Mutating a nanobody against a bacterial nucleotidyltransferase

A glutamate stands out at this site on a bacterial nucleotidyltransferase: its negative charge sits on a strand beside a patch of leucines, isoleucines and valines. The binder is a nanobody, a single antibody domain with the binding loops CDR1, CDR2 and CDR3. All structures and binding effects described here come from computer modelling, not from measurement.

Target sequence: MSIDMERLAEICRRYQVRELALFGSVLRDDFSADSDVDVLVEFEPEAFVGLVHLGHLQEDLERVVGRRVDLVPKRGLKLFVRDTVLAEAEVIYAVSH

Starting nanobody: QVQLVESGGGLVRTGGSLRLSCAASGSISGNYLRKWYRQAPGLQREWIATILPGGFSFYASSVEGRFTGSRENEETVYLYLNNLEPEDTAVYYCEVTDFRKLKTYWGQGTQVTVSS

Predicted complex (target, then binder):
Amino acid sequence: MSIDMERLAEICRRYQVRELALFGSVLRDDFSADSDVDVLVEFEPEAFVGLVHLGHLQEDLERVVGRRVDLVPKRGLKLFVRDTVLAEAEVIYAVSH
Amino acid sequence: QVQLVESGGGLVRTGGSLRLSCAASGSISGNYLRKWYRQAPGLQREWIATILPGGFSFYASSVEGRFTGSRENEETVYLYLNNLEPEDTAVYYCEVTDFRKLKTYWGQGTQVTVSS
């Protein structure tokens, strides 16, 4: 299964994404046909992000990934799992500084 | 310890194809990520492909549609290089890292040379 990285980058720019990463089972061999793809997102500081913004981003990412996406904002990570998730995350899009 | 050997490089004409191999030995499991990089003389090393244990792959825009990675088994991945161009000339490296980024291994590289 191949991800169109040019389209992914286009979507990330449209939604003011600063960084997008994969985490969870997609990085391991226990990923199954029924698994959602866990995606961690950080937005540009100036981005206005509400539920509609997140929902549209999730839908567009699902079209590119070809699978259901569980989109998680970085600041929405629970405190005691944050370090583990951030250490494992595989960045697939980032804005250069 | 993990030992990596890249192979399959060589000299081909523009439009040609090659299959690179990345063979890993030692204590390796299906939870290791495989990445391909390349480095042309005088340039920085460039990421070109990632192959995840979960079955996803993704590619740099410079090679997308021409290069395809596949996982043969837990020890070996291939990178199929098609429609090669002179700018694809580089040493190609395989990187193996566990999904938690605790250990990362590199091979010695394999030379790919594309003539006009």

Residues are numbered sequentially along each chain, not by an antibody scheme. Every mutation is in the binder, and each trial is built on and compared with the reference, the best design so far.

Trial 1. Binder N31, in CDR1, hydrogen bonds to the backbone of target D29. What does N31L do?

Result: Predicted binding is reduced, and the model finds no reliable placement for the variant. Leucine cannot make the side-chain hydrogen bond, which may account for the drop.

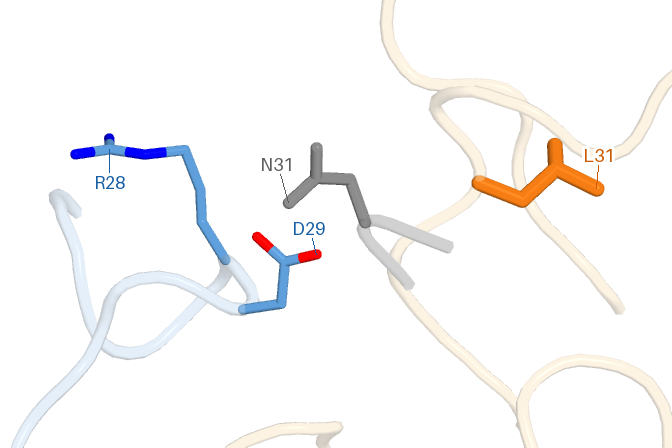
N31L near target R28 and D29, with the old side chain gray, the new one orange and target residues blue. In every panel, a dashed line is a polar contact in that particular model; the discussion ignores those that don't recur across predictions.

Trial 2. P53, in CDR2, rests against target loop residues L27, R28 and D29. How does P53R fare?

Result: It ranks far lower, with no dependable bound structure. The compact, rigid proline probably shapes CDR2 to this loop in a way that a long, flexible arginine cannot.

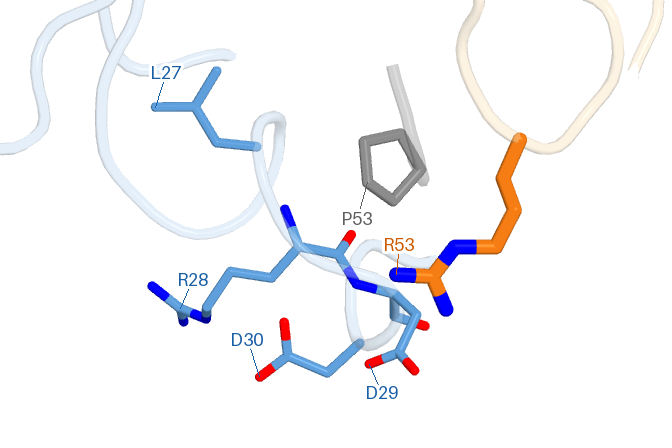
P53R overlaid on the reference pose, by target L27, R28, D29 and D30.

Trial 3. L52, also in CDR2, touches target L27. What happens with the larger, aromatic side chain of L52F?

Result: Predicted affinity falls sharply, and the binder's position becomes uncertain. The ring may not fit among its present neighbors, though there are no trustworthy contacts to confirm this.

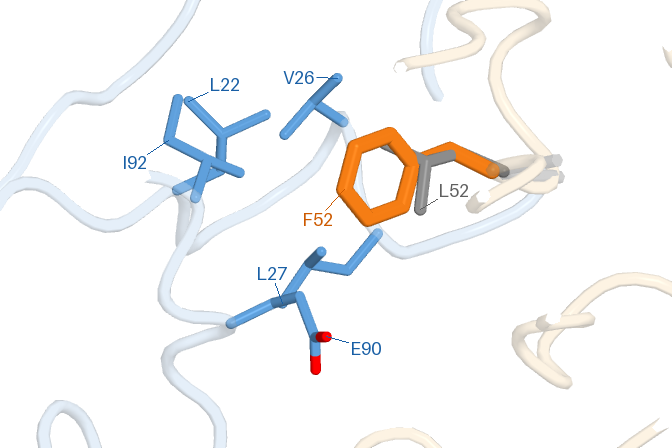
L52F with target L22, V26, L27, E90 and I92.

Trial 4. G30, in CDR1, only grazes target D29. What follows from G30D?

Result: The mutation is computed to be unfavorable. The new aspartate lies against target D29, so repulsion between like charges is a likely cause. Binder G54 and F99 also lose their contacts with target R28, and binder K101 loses its salt bridge to target E90.

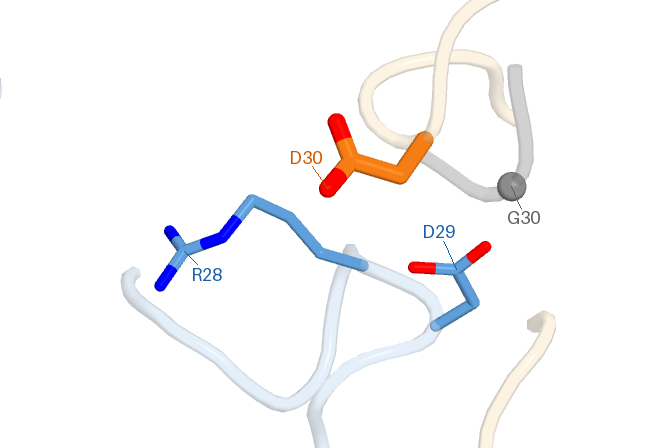
G30D beside target R28 and D29.

Trial 5. F58, in CDR2, lies on target I3, M5 and I92. How does F58I compare?

Result: It ranks worse and cannot be placed with confidence. Isoleucine is still hydrophobic, but probably covers this patch less fully than a broad ring.

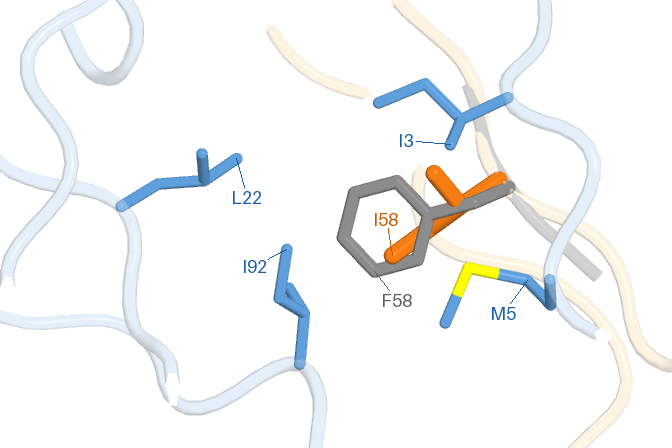
F58I among target I3, M5, L22 and I92.

Trial 6. R100, in CDR3, brushes target A87 and E88. What is the effect of R100K?

Result: Predicted binding is essentially unchanged, and the reference stays. Lysine keeps the charge and the same glancing contacts, which may be why it is tolerated, although binder F99 leaves target L27.

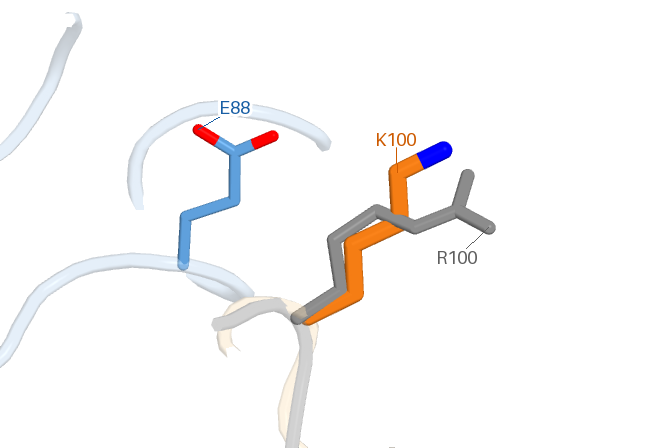
R100K near target E88.

Trial 7. Binder L52 touches target L27, and F56 in CDR2 contacts target M1, I3, V26, F31, V37 and V65. L102 in CDR3 has no consistent partner. What do L52F, F56I and L102K do together?

Result: Predicted binding is improved, and all three mutations enter the reference. F52 spreads across target L22, L27, E90 and I92, the smaller I56 keeps M1, V26, F31 and V37, and K102 hydrogen bonds to the backbone of target A87. Binder W47 gains target M5, and F58 gains target L8. Binder G54 shifts its backbone hydrogen bond from target R28 to V26, while N31 and P53 let go of target D29.

L52F alone was strongly unfavorable, so its effect depends on its companions. Shrinking residue 56 may make room for the ring, but no single mutation can be given the credit.

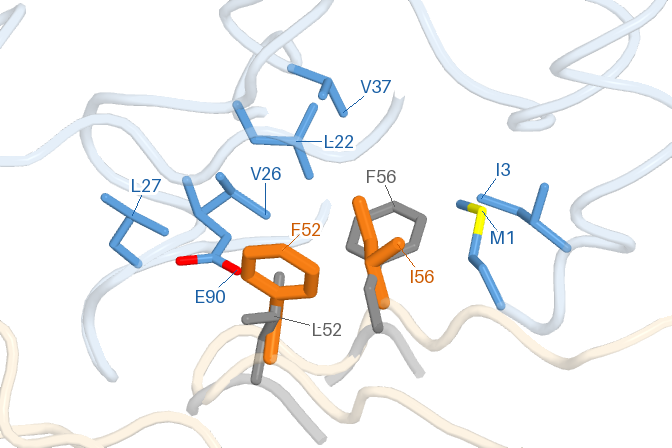
F56I and L52F with target M1, I3, L22, V26, L27, V37 and E90.

Trial 8. F99, in CDR3, now leans on target L27. How does F99K change things?

Result: Predicted affinity rises, and K99 is carried forward. The lysine lies along target E88 and E90, hydrogen bonds to the backbone of A89 and forms a salt bridge with E90. A positive charge seems to suit this acidic stretch, even though binder G54 loses its bond to target V26 and I56 loses target V37.

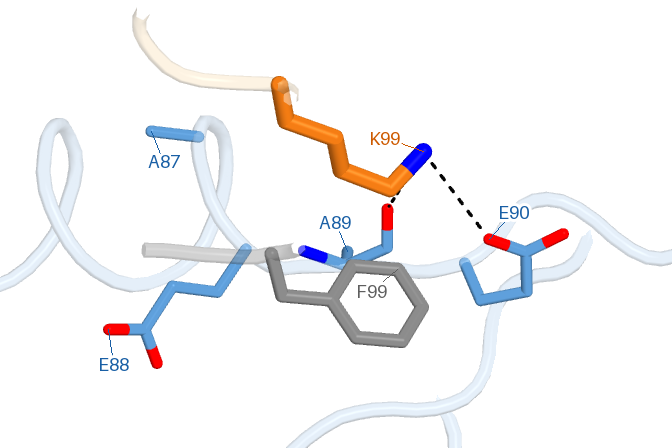
F99K with target A87, E88, A89 and E90.

Trial 9. G55, in CDR2, makes a backbone hydrogen bond with target M1. What comes of G55R?

Result: The variant ranks lower. The bond survives and binder I56 regains target V37, so the contacts do not explain the decline. The loop may favor a backbone shape that glycine adopts most easily.

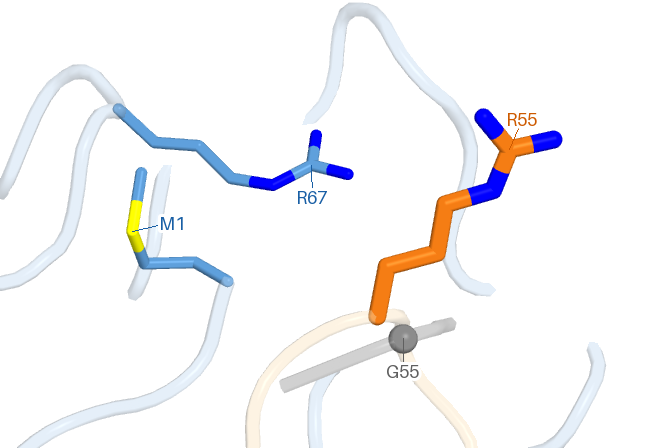
G55R near target M1 and R67.

Trial 10. Binder F52 sits against target L22, V26, L27 and E90. What does F52G do?

Result: Predicted binding is greatly reduced. Glycine makes no lasting contact and probably leaves a hydrophobic gap. Binder I56 picks up target I3 and L22 but loses F31. Binder K35 also loses its salt bridge to target E90, and P53 its contact with target R28.

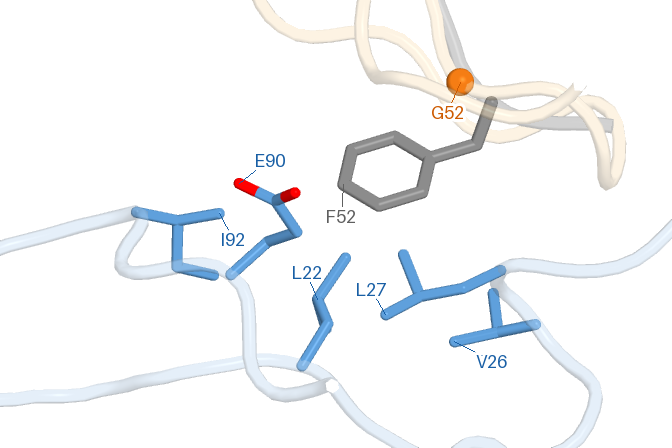
F52G with target L22, V26, L27, E90 and I92.

Trial 11. L33, in CDR1, rests on target E90. How does L33F rank?

Result: It ranks about level with the reference, which is retained. The ring keeps target E90 and also reaches L27, so an added contact need not bring a predicted gain.

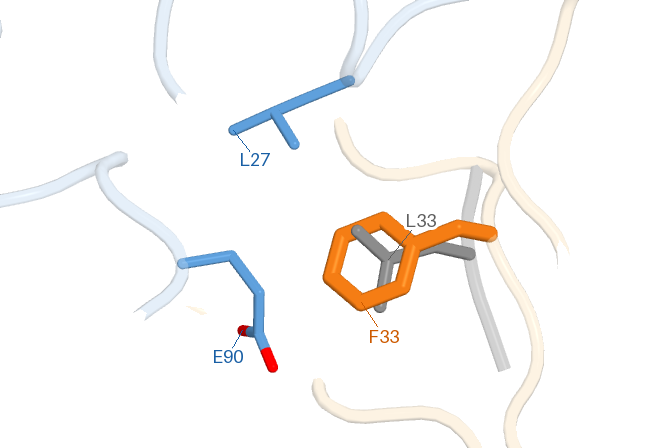
L33F beside target L27 and E90.

Trial 12. Y59, in CDR2, touches target S2, and its backbone hydrogen bonds to that of target I3 and M5. What is the outcome of Y59A?

Result: It is computed to be highly unfavorable. Alanine only skims I3 and M5, and the backbone bonds disappear, as do those from binder G55 to target M1 and from binder S61 to target D4. Binder F58 also loses target L8. The tyrosine side chain probably holds this segment in line with the target's first strand.

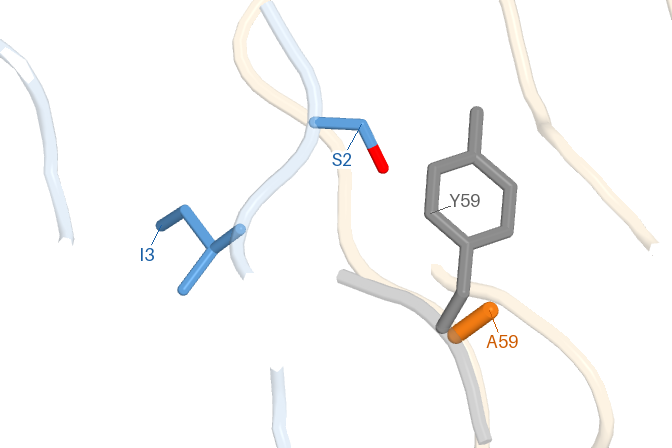
Y59A beside target S2 and I3.

Trial 13. Binder L33 contacts target E90, F52 covers the patch around target L22 and L27, and S57 in CDR2 pairs its backbone with target M1 and I3. How do L33E, F52T and S57A fare together?

Result: Predicted affinity drops steeply, and no credible complex emerges. A negative charge beside target E90 and the loss of the ring at 52 are both plausible causes, but the three effects cannot be separated.

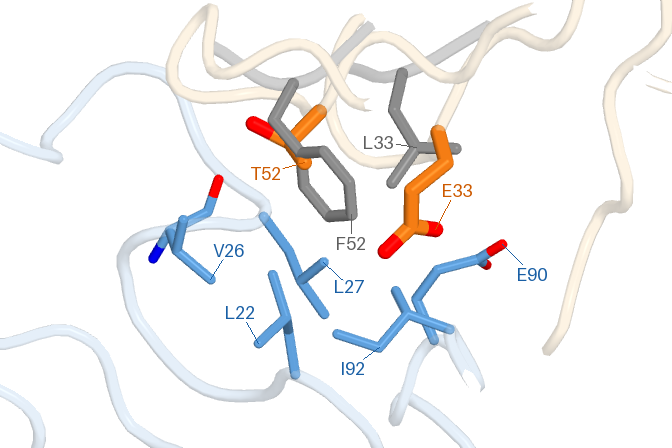
F52T and L33E overlaid on the reference pose, with target L22, V26, L27, E90 and I92.

Trial 14. Y32 in CDR1 touches target D29, F58 covers target I3, M5, L8, L22 and I92, and Y59 pairs with the target's first strand. What happens with Y32L, F58Y and Y59N?

Result: The combination ranks far worse. L32 still touches D29. Y58 gains a hydrogen bond to target E90 but keeps only M5 and I92 of its hydrophobic partners, and N59 loses the backbone pairing. Binder W47 leaves target M5, and S61 and E64 leave target D4. The loosened strand echoes Y59A, though the other mutations may contribute.

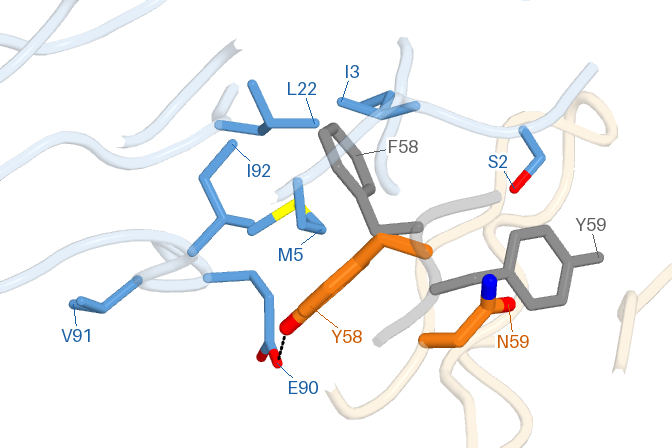
F58Y and Y59N with target S2, I3, M5, L22, E90, V91 and I92.

Trial 15. Binder F52 lies on the hydrophobic patch, P53 meets target L27 and R28, and R100 now has no regular partner. What is the joint effect of F52W, P53L and R100Y?

Result: Predicted binding is much reduced, and the binding mode is left in doubt. Tryptophan may be too bulky, or CDR2 may lose its shape without proline. Neither idea is tested alone here.

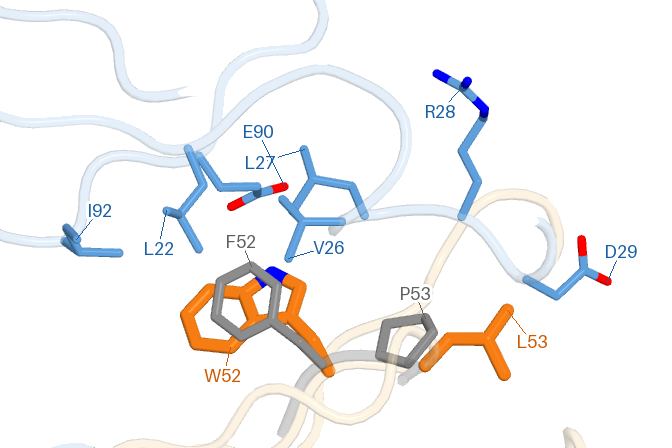
F52W and P53L with target L22, V26, L27, R28, D29, E90 and I92.

Trial 16. Binder F52 and P53 both touch target L27, while K99 forms a salt bridge with target E90. How do F52L, P53R and K99N compare with them?

Result: The variant ranks much lower. L52 reaches only target L22. R53 contacts target R28 and D29 and hydrogen bonds to the R28 backbone, while N99 hydrogen bonds to target E90 and the E88 backbone. These new bonds apparently cannot make up for the lost ring, proline and charge, whose shares are unknown.

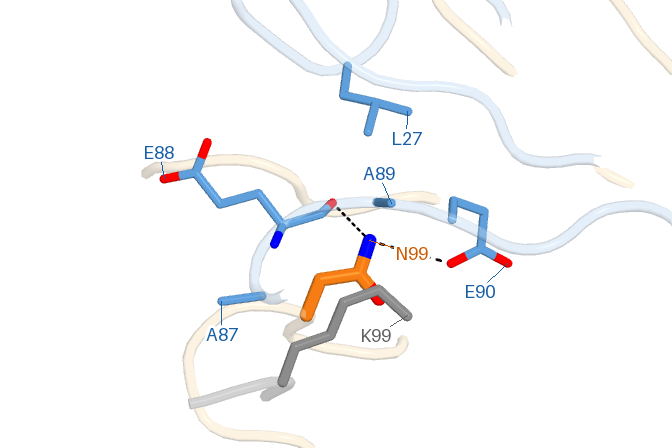
K99N with target L27, A87, E88, A89 and E90.

Trial 17. Binder R100 has no persistent contact with the target. What does R100G do?

Result: Predicted affinity falls. Glycine makes no stable contact either, and binder G54 regains its bond to target V26, so the contacts offer no explanation. Since lysine was tolerated earlier, the cause could be lost positive charge or a more flexible CDR3.

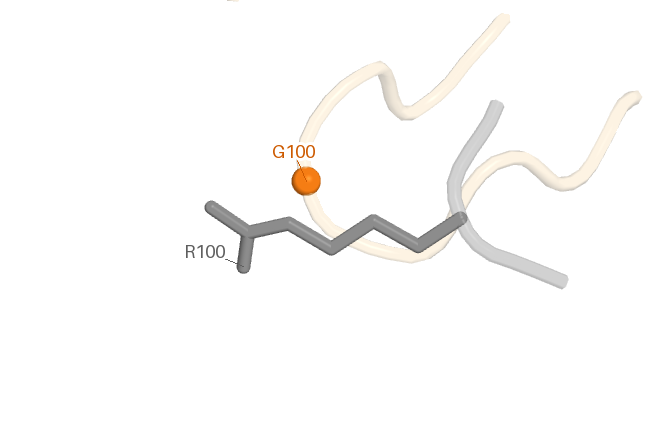
R100G, with no target residue near enough to be drawn.

Trial 18. Binder Y32 touches target D29, P53 meets target L27 and R28, and K99 engages target E88, A89 and E90. What follows from Y32P, P53N and K99P?

Result: The set is computed to be strongly unfavorable. P32 touches target L27 instead, N53 hydrogen bonds to the backbone of target R28, and P99 merely grazes target A87. The lost salt bridge and relocated prolines probably matter, but none is isolated.

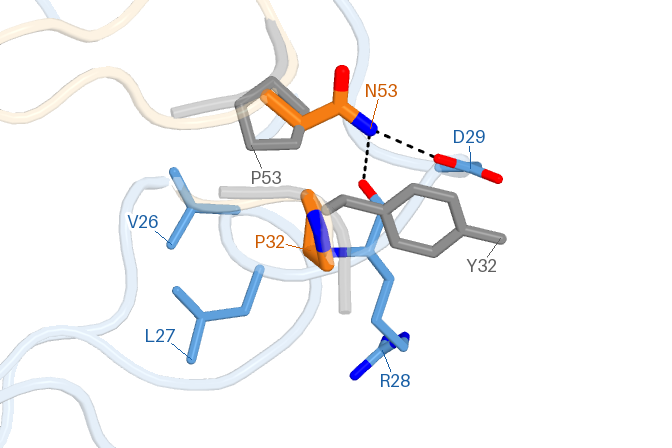
P53N and Y32P with target V26, L27, R28 and D29.

Trial 19. Binder L33 still rests on target E90. What does the shorter side chain of L33V bring?

Result: It ranks higher and becomes the reference. Valine touches the same target residue, so the contacts do not explain the gain. Its branched shape may steady the local backbone near E90.

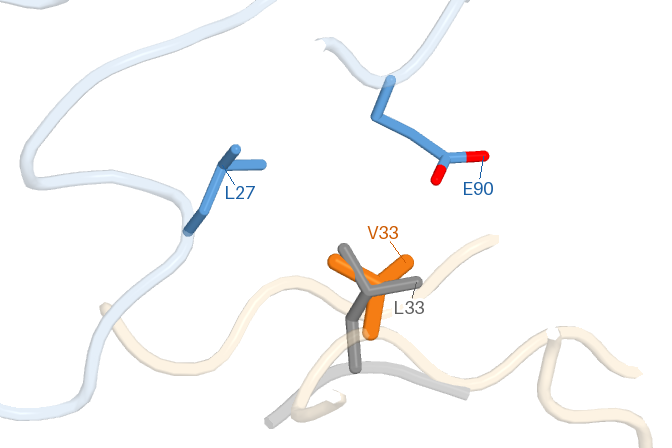
L33V beside target L27 and E90.

The best design overall carries L33V, L52F, F56I, F99K and L102K. It ranks far better than the start, and its interface is predicted with confidence.

Final nanobody: QVQLVESGGGLVRTGGSLRLSCAASGSISGNYVRKWYRQAPGLQREWIATIFPGGISFYASSVEGRFTGSRENEETVYLYLNNLEPEDTAVYYCEVTDKRKKKTYWGQGTQVTVSS

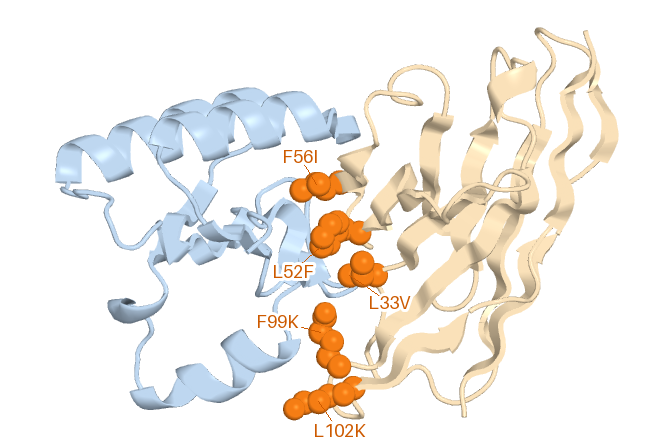
The final complex, with the target pale blue, the binder pale orange and the mutated side chains as orange spheres.

The predictions favor a binder that pairs its CDR2 backbone with the target's first strand, through G55, S57 and Y59 against target M1, I3 and M5. Glycine is preferred at 55, and tyrosine at 59 appears to support the pairing. The hydrophobic surface is best covered by phenylalanine at binder 58, on target I3, M5, L8, L22 and I92, and by phenylalanine at 52, on target L22, V26, L27 and I92. The ring at 52 is favored only in designs that also carry I56 and K102. Proline at 53 suits target L27 and R28.

Around target E90, the predictions favor positive charge from binder K35 and K99, with a small hydrophobic valine at 33. They disfavor an acidic residue beside target D29, glycine at binder 52 or 100, smaller side chains at 58 or 59, and replacing P53.